User: What surface does this 64-residue minibinder cover on its target, a DUF3788 domain-containing protein from a Terriglobia bacterium?

Target: MSPSAFLDRGSRPTERTLEAVLGEASGSWADLRAALSSRFAPLVGRWSFSGKSHGWILKLRQKQRTVLYPVPCSGTFVASFALSEKAHEAAQGSTLPGRVLEILRTAPRYLEGRGVRIEVHDKKDLASVETLASIKMAN

Starting binder: MKKLSEEEREKAAKKIIFRIAFILYKALEKKKEKGKASKEEKKLMPILREIMEDSFEFWMRNNA

Predicted complex (target, then binder):
């Protein structure tokens, strides 16, 4: 599991430190935020510290629905989803790439849903995250 | 028997709340599909869903 690059409670991400950590992934991070803001307006982001093991994560929410949690890592980020079983089933029946479908199949269960993490390394990964977000929010 | 710490009690309470919210949300969802949910009950559904979705953060912090 890849924790946040921001592991200290006292080191809440700022715009500058986030950009420095993300490096070349800053563009993809911004593109994701823009795409989600356009599709799921109004979109609100809030940083929270998730313990020393996971660090600072961002929660993106449309009103009372959480879209996903982007987790900043050195030179990349991870898109974490909390999927209901309904959303998980819908995603497994979709046209997502085979690598993403395998991630969905092996995702660990929590309560009555799944925790799904997608590492974003390129535009194909970014497109997959946007698709999965749409599937989650439709279910 | 040893008394649970305040932190341990709070974690137990949150687990119960998340479970109850899930059960109630599913019950209200079924009632709404039958056209029998009151206006007040319909207002609860998004709140309950938010509570259910917040359980993921709790799970992450407690399964590290």
């Amino acid at each position: 599991m890849s924790p946040s690059a921001f592991l200290d409670r006292g080191s809440r991400p700022t715009e500058r430190t986030l950009e420095a950590v993300l490096g070349e992934a800053s563009g993809s991070w911004a593109d994701l935020r823009a795409a989600l803001s356009s599709r799921f307006a109004p979109l609100v982001g809030r940083w929270s510290f998730s313990g020393k093991s996971h660090g600072w994560i961002l929660k993106l929410r449309q009103k009372q629905r959480t879209v996903l949690y982007p987790v900043p890592c050195s030179g990349t980020f991870v898109a974490s989803f909390a999927l209901s079983e309904k959303a998980h089933e819908a995603a497994q029946g979709s046209t997502l790439p085979g690598r993403v479908l395998e991630i969905l199949r092996t995702a660990p269960r929590y309560l009555e849903g799944r925790g799904v993490r997608i590492e974003v390394h390129d535009k194909k990964d970014l497109a997959s995250v946007e698709t999965l977000a749409s599937i989650k929010m439709a279910n | 028997m040893k008394k649970l710490s305040e932190e341990e009690r709070e974690k137990a309470a949150k687990k119960i709340i998340f479970r109850i919210a899930f059960i109630l949300y599913k019950a209200l969802e079924k009632k709404k599909e039958k056209g029998k949910a009151s206006k007040e009950e319909k207002k609860l559904m998004p709140i309950l869903r938010e509570i259910m979705e917040d359980s993921f953060e709790f799970w992450m912090r407690n399964n590290a």

Reply: It covers several strands and their neighbouring loops, mainly with its second helix. The target offers a basic patch around K59, R61 and R65, and a more hydrophobic one around Y69, A82 and Y110, bordered by acidic E112. All structures here, and all judgments of whether a mutation helps, hurts or preserves binding, are computed rather than measured.

User: Call the best design so far the reference. Describe the change in predicted affinity resulting from K36E.

Reply: Binder K36 sits in a loop with no lasting target contact. Predicted affinity holds steady. Glutamate finds no partner either, probably explaining why the charge reversal matters little. The starting design remains the reference.

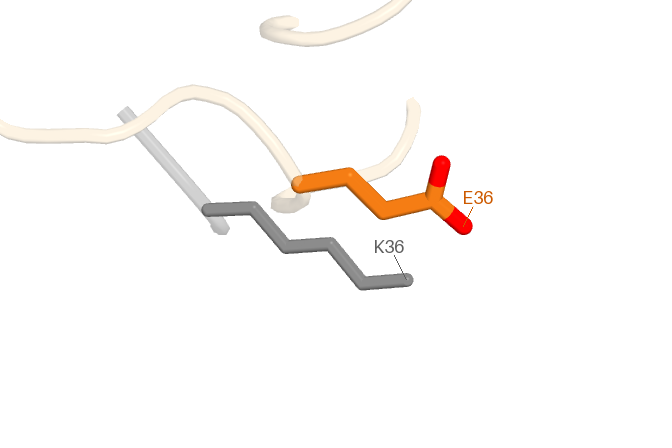
K36E, with the old side chain gray and the new one orange; target residues, otherwise blue, are too distant to draw. Only one of the repeated predictions is pictured each time, with dashes for its possible hydrogen bonds; the description keeps to bonds found in a majority of the models.

User: Binder E53, in helix 2, forms a salt bridge with target R65 and a hydrogen bond to the backbone of target T66. Is the interaction likely to be reinforced by E53D?

Reply: No, likely undermined, so E53 stays. The design has no reliable placement from which to read new contacts. Aspartate keeps the charge but is one carbon shorter, so reach may matter.

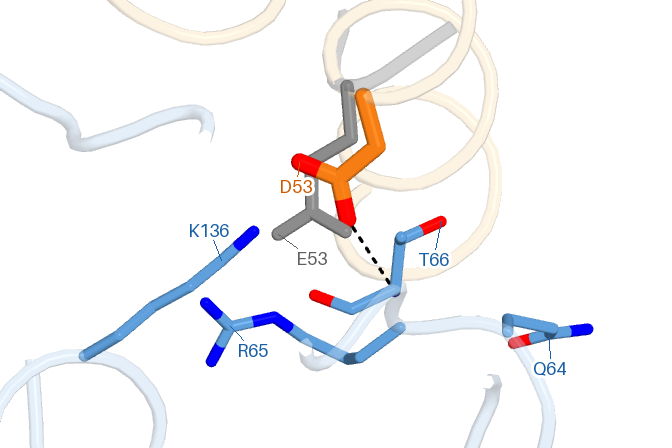
E53D beside target Q64, R65, T66 and K136.

User: If the binder carried S38T, in a loop that doesn't consistently touch the target, would predicted binding get stronger?

Reply: No, it is expected to stay about the same. Threonine also stays off the interface, so its extra methyl presumably has nothing to grip. The reference keeps S38.

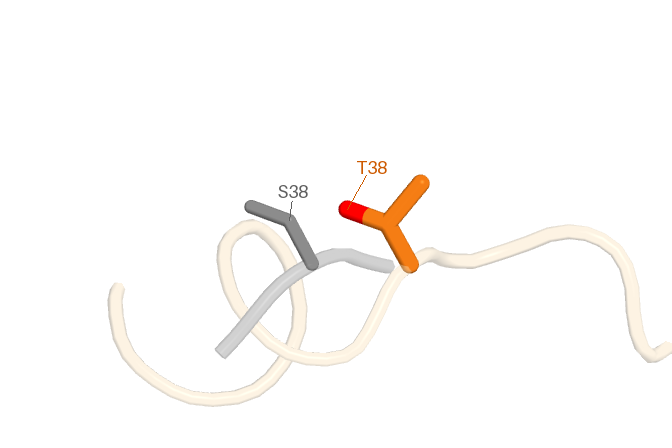
S38T, with no target residue near enough to draw.

User: Binder E50, in helix 2, rests against target R61 and Q64 and pairs with that arginine's charge. Would E50L disrupt modelled binding?

Reply: Yes, binding is predicted to suffer, and E50 stays. This design cannot be positioned with confidence, so its contacts are unclear. Losing an acid beside a basic patch is a plausible cause.

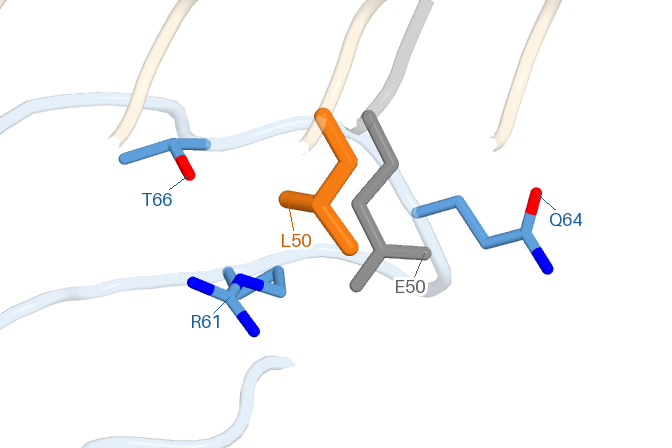
E50L beside target R61, Q64 and T66.

User: Is predicted binding gained or reduced with F56I/A64Q?

Reply: Binder F56, in helix 2, lies against target Y69, F81, A82, Y110 and G115, while the binder's terminal A64 grazes target S53 and H54. Predicted binding is gained, and this design becomes the reference.

I56 contacts target A82, Y110, E112 and G113, while Q64 only brushes target M1, P108 and Y110. The binder shifts: its F22 meets target L111, its P46 meets target Q64, and its E50 bridges to target K59, while its E57 loses K59 and a hydrogen bond to target Y69. The smaller, branched isoleucine may let the helix settle differently, though this design alone cannot separate the mutations.

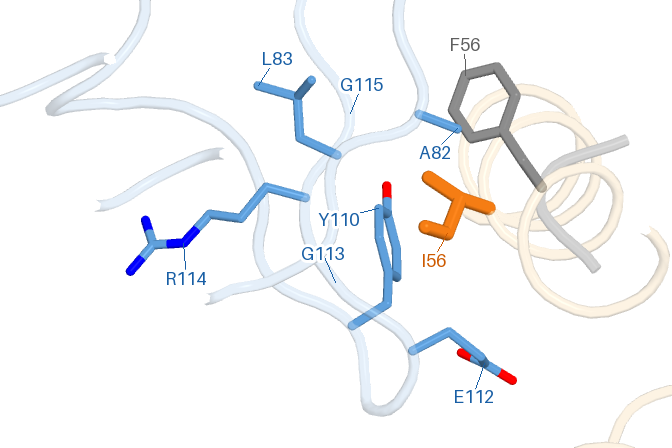
F56I among target A82, Y110, E112, G113 and G115.

User: Claim: the D54L/I56F design is a better predicted binder than the reference. Agree or disagree?

Reply: Binder D54, in helix 2, has a salt bridge to target K59 and a hydrogen bond to target Y69, and I56 has the contacts just described. Disagree; it is predicted to bind worse, and neither mutation is kept.

L54 makes no stable contact, and F56 regains its original partners. The binder moves, restoring its E57 bonds but losing the bridges from its E50 to target K59 and its E53 to target R65. Either the missing acid or the bulky ring could be responsible.

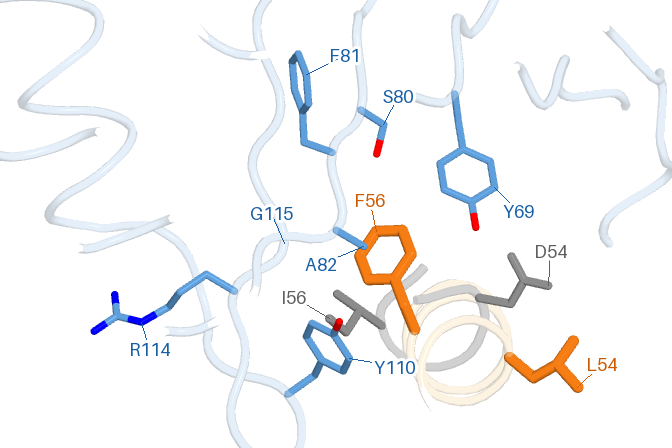
D54L/I56F near target Y69, F81, A82, Y110 and G115.

User: Describe the change in predicted affinity resulting from P46L/E53A.

Reply: In helix 2, binder P46 touches target Q64, and binder E53 now bridges to target R65 and K136 while holding the target's T66 backbone. Predicted affinity falls, so the reference stands.

L46 loses regular contact, and A53 merely skims target Y69 and A82. Binder E50 also loses both salt bridges, although binder E7 and F18 pick up contacts elsewhere. Stripping away charged interactions probably hurts, but the share of each mutation is unresolved.

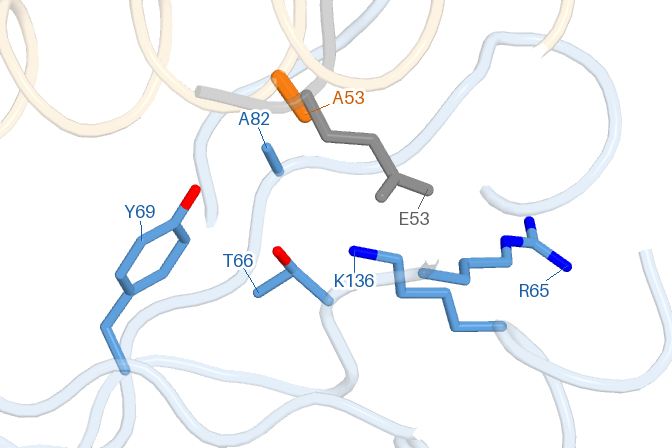
E53A beside target R65, T66, Y69, A82 and K136.

User: Binder I56 sits against target A82, Y110, E112 and G113. Is the interaction likely to be reinforced by I56F alone?

Reply: No, likely undermined, and I56 stays. The ring again reaches target Y69, F81 and G115, and the binder shifts. Its E57 recovers bonds, but its E50 loses the bridge to target K59 and its F22 leaves target L111. Binder Q64 is present in both designs, so this isolates a preference for isoleucine, perhaps because it lets the surrounding residues seat better.

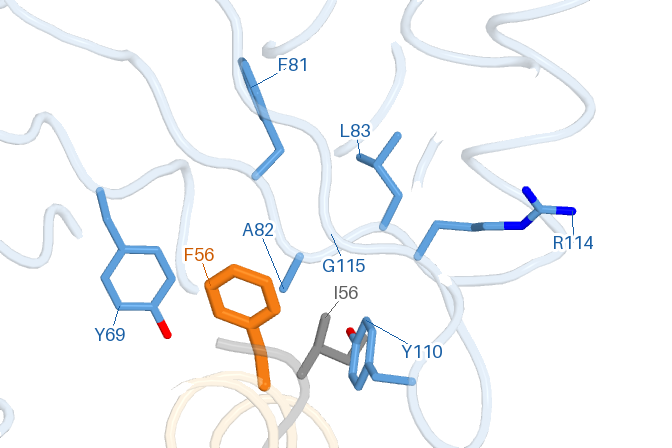
I56F among target Y69, F81, A82, Y110 and G115.

User: The binder's M1, in its terminal loop, has no persistent target contact. If the binder carried M1F, would predicted binding get stronger?

Reply: Yes, it is expected to strengthen, and M1F joins the reference. F1 has no persistent contact either. Binder E50 gains packing against target K59, but the contacts don't explain how this mutation helps.

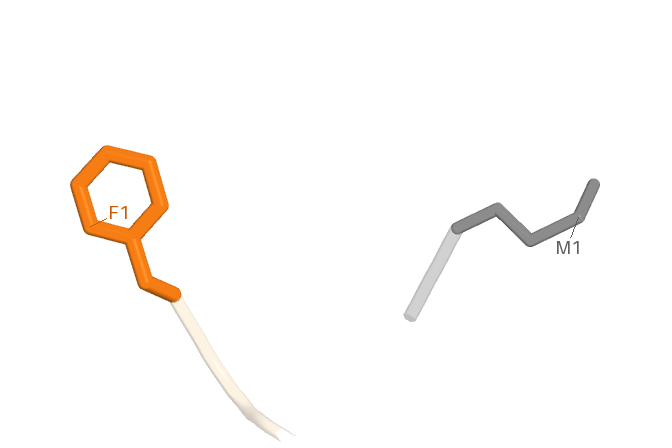
M1F, with the old binder laid onto the new pose and no target residue close enough to draw.

User: Binder F22, in helix 1, leans on target L111 and E112. Would F22Y disrupt modelled binding?

Reply: No, it enhances predicted binding and is carried forward. Y22 touches the same residues. Its hydroxyl may suit this partly polar edge while the ring preserves packing, though no new hydrogen bond is evident.

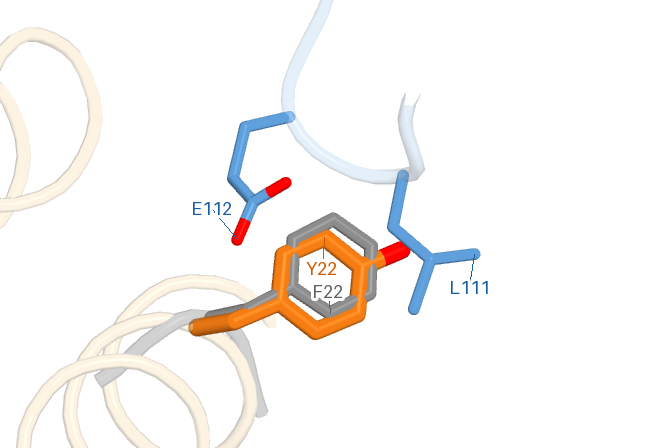
F22Y beside target L111 and E112.

User: Binder D54 pairs with target K59 and hydrogen-bonds to target Y69. Is predicted binding gained or reduced with D54L alone?

Reply: Sharply reduced in the prediction, so D54 stays. Leucine hardly reaches K59, and binder E50 loses that lysine too. Binder E57 bridges to it instead, apparently without compensating. This position seems to need a carboxylate's charge and hydrogen bonding, neither of which leucine offers.

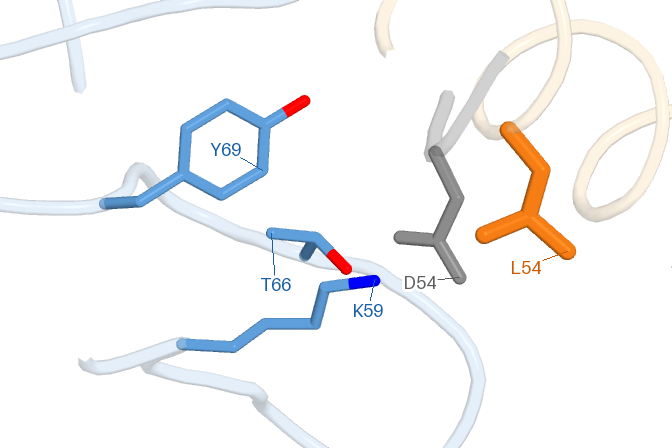
D54L beside target K59, T66 and Y69.

User: Claim: the E53T design is a better predicted binder than the reference. Agree or disagree?

Reply: Binder E53 bridges to target R65 and K136, hydrogen-bonds with target T66 and Y69, and lies against target T66 and A82. Disagree; it is predicted to bind far worse and is dropped. T53 retains only the A82 contact. Binder E50 takes over the T66 backbone bond but loses packing on target K59. Threonine is probably too short, as well as uncharged, to sustain the network.

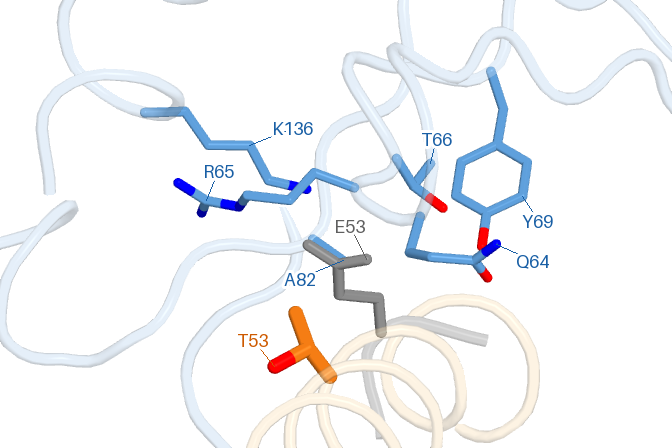
E53T among target R65, T66, Y69, A82 and K136.

User: Starting from those same glutamate contacts, describe the change in predicted affinity resulting from E53S.

Reply: Predicted affinity falls steeply, and the reference is unchanged. Serine only grazes target T66, Y69, A82 and K136, and binder E50 again bonds to T66. Since serine is unbranched, missing reach and charge look more important than threonine's branching.

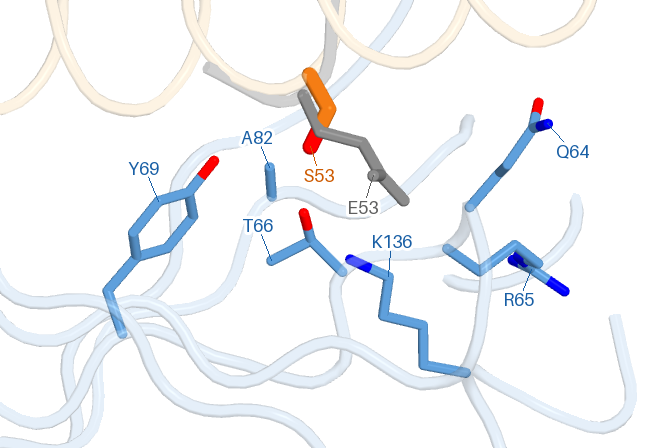
E53S among target R65, T66, Y69, A82 and K136.

User: Binder M52, in helix 2, touches target E112. Is the interaction likely to be reinforced by M52N?

Reply: Yes, likely reinforced, making this the new reference. N52 still rests on E112, while binder E57 loses a hydrogen bond to target S80. A polar amide may be a better neighbour for an acid than methionine is, but the contacts show no clear cause.

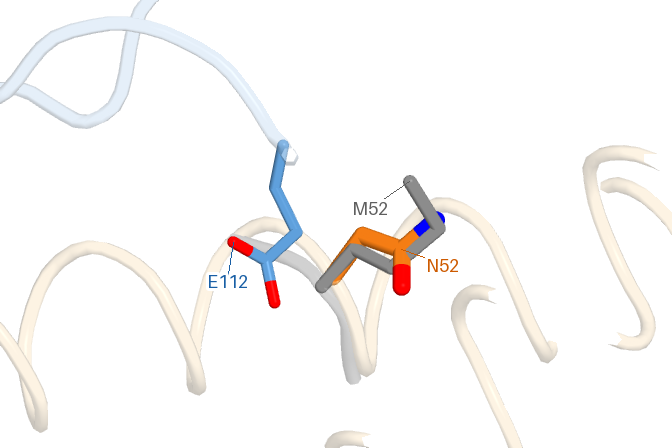
M52N beside target E112.

User: If the binder carried E53T/W59R, would predicted binding get stronger?

Reply: Binder E53 currently engages target T66, Y69, A82 and K136. Binder W59, also in helix 2, lies on target Y110 and hydrogen-bonds to target E112. Binding is expected to weaken instead, so neither mutation is kept.

T53 only rests against T66, while R59 contacts Y110 and forms a salt bridge with E112. Binder E50 loses its bridge to target K59. The new charge pair probably cannot repay the losses around position 53.

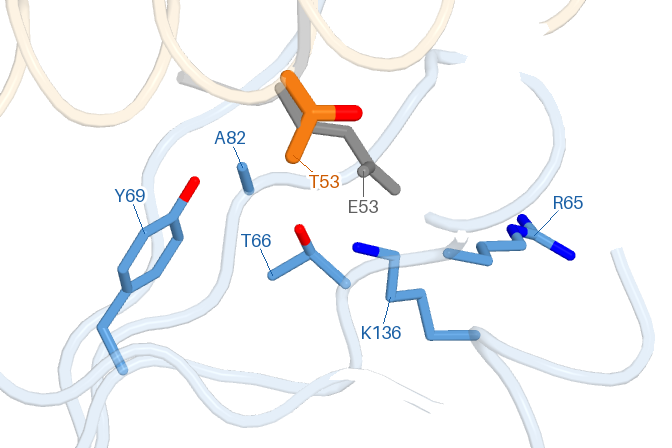
E53T, from the E53T/W59R design, near target R65, T66, Y69, A82 and K136.

User: With binder E53 holding those same partners, would E53T alone disrupt this reference's modelled binding?

Reply: Yes, predicted binding is severely disrupted, and E53 stays. Threonine again keeps only packing on target T66, and binder E50 trades target K59 for R65 and T66. The milder loss with W59R present suggests that arginine offsets some damage, possibly through target E112.

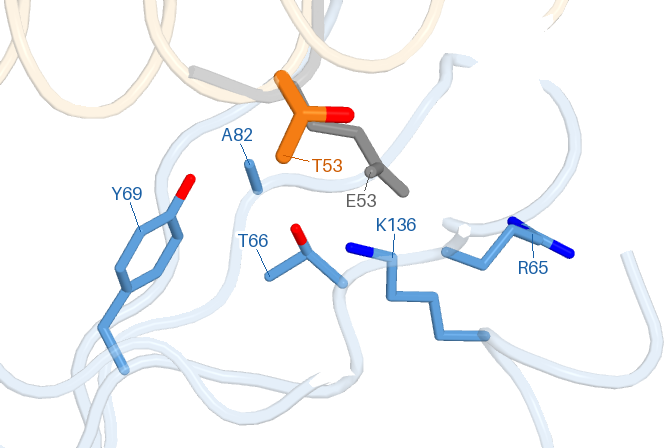
E53T near target R65, T66, Y69, A82 and K136.

User: Binder I47, in helix 2, just brushes target Q64. Is predicted binding gained or reduced with I47V?

Reply: Neither; the prediction is essentially unchanged. Valine makes the same glancing contact, so the missing carbon probably contributes little. The reference keeps I47.

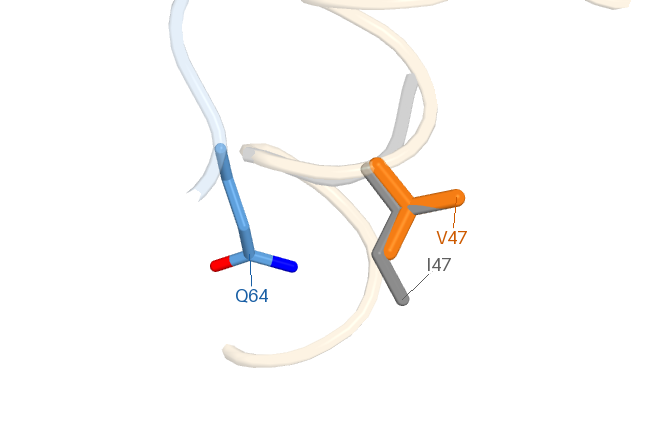
I47V beside target Q64.

User: Which design comes out best overall?

Reply: The one carrying M1F/F22Y/M52N/F56I/A64Q. It is predicted to bind far better than the start, with a confidently modelled interface.

Final binder: FKKLSEEEREKAAKKIIFRIAYILYKALEKKKEKGKASKEEKKLMPILREINEDSIEFWMRNNQ

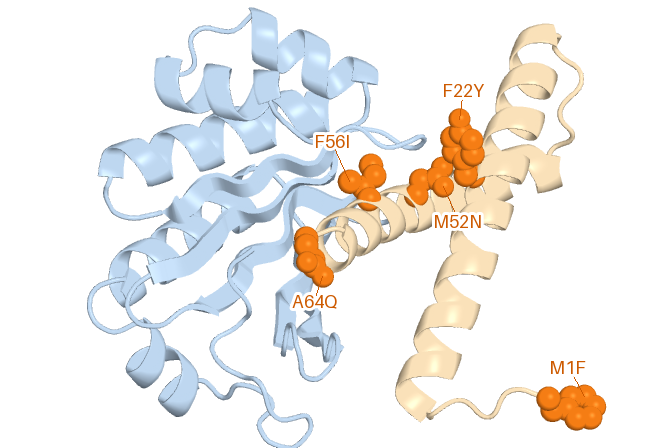
The final complex, with the target pale blue, the binder pale orange and side chains that differ from the start as orange spheres.

User: What does this target want from a binder?

Reply: The predictions favor an acidic face on helix 2. Binder E50 pairs with target K59 and R61, binder D54 with target K59 and Y69, and binder E53 reaches target T66 and K136. Position 53 appears to need both length and charge, since even aspartate falls short.

Beside that face, they favor isoleucine over phenylalanine at binder position 56, against target A82 and Y110. Along the target's L111 and E112 loop, they prefer tyrosine at binder position 22 and asparagine at 52. Binder W59 and M60 cover target Y110, and arginine at 59 looks helpful only in the E53T background where it is tried. Phenylalanine at position 1 is favored for unclear reasons, while the mutations at 36, 38 and 47 make little difference.

The predictions argue against shortening binder E53, replacing the acids at 50 or 54 with leucine, or restoring phenylalanine at 56.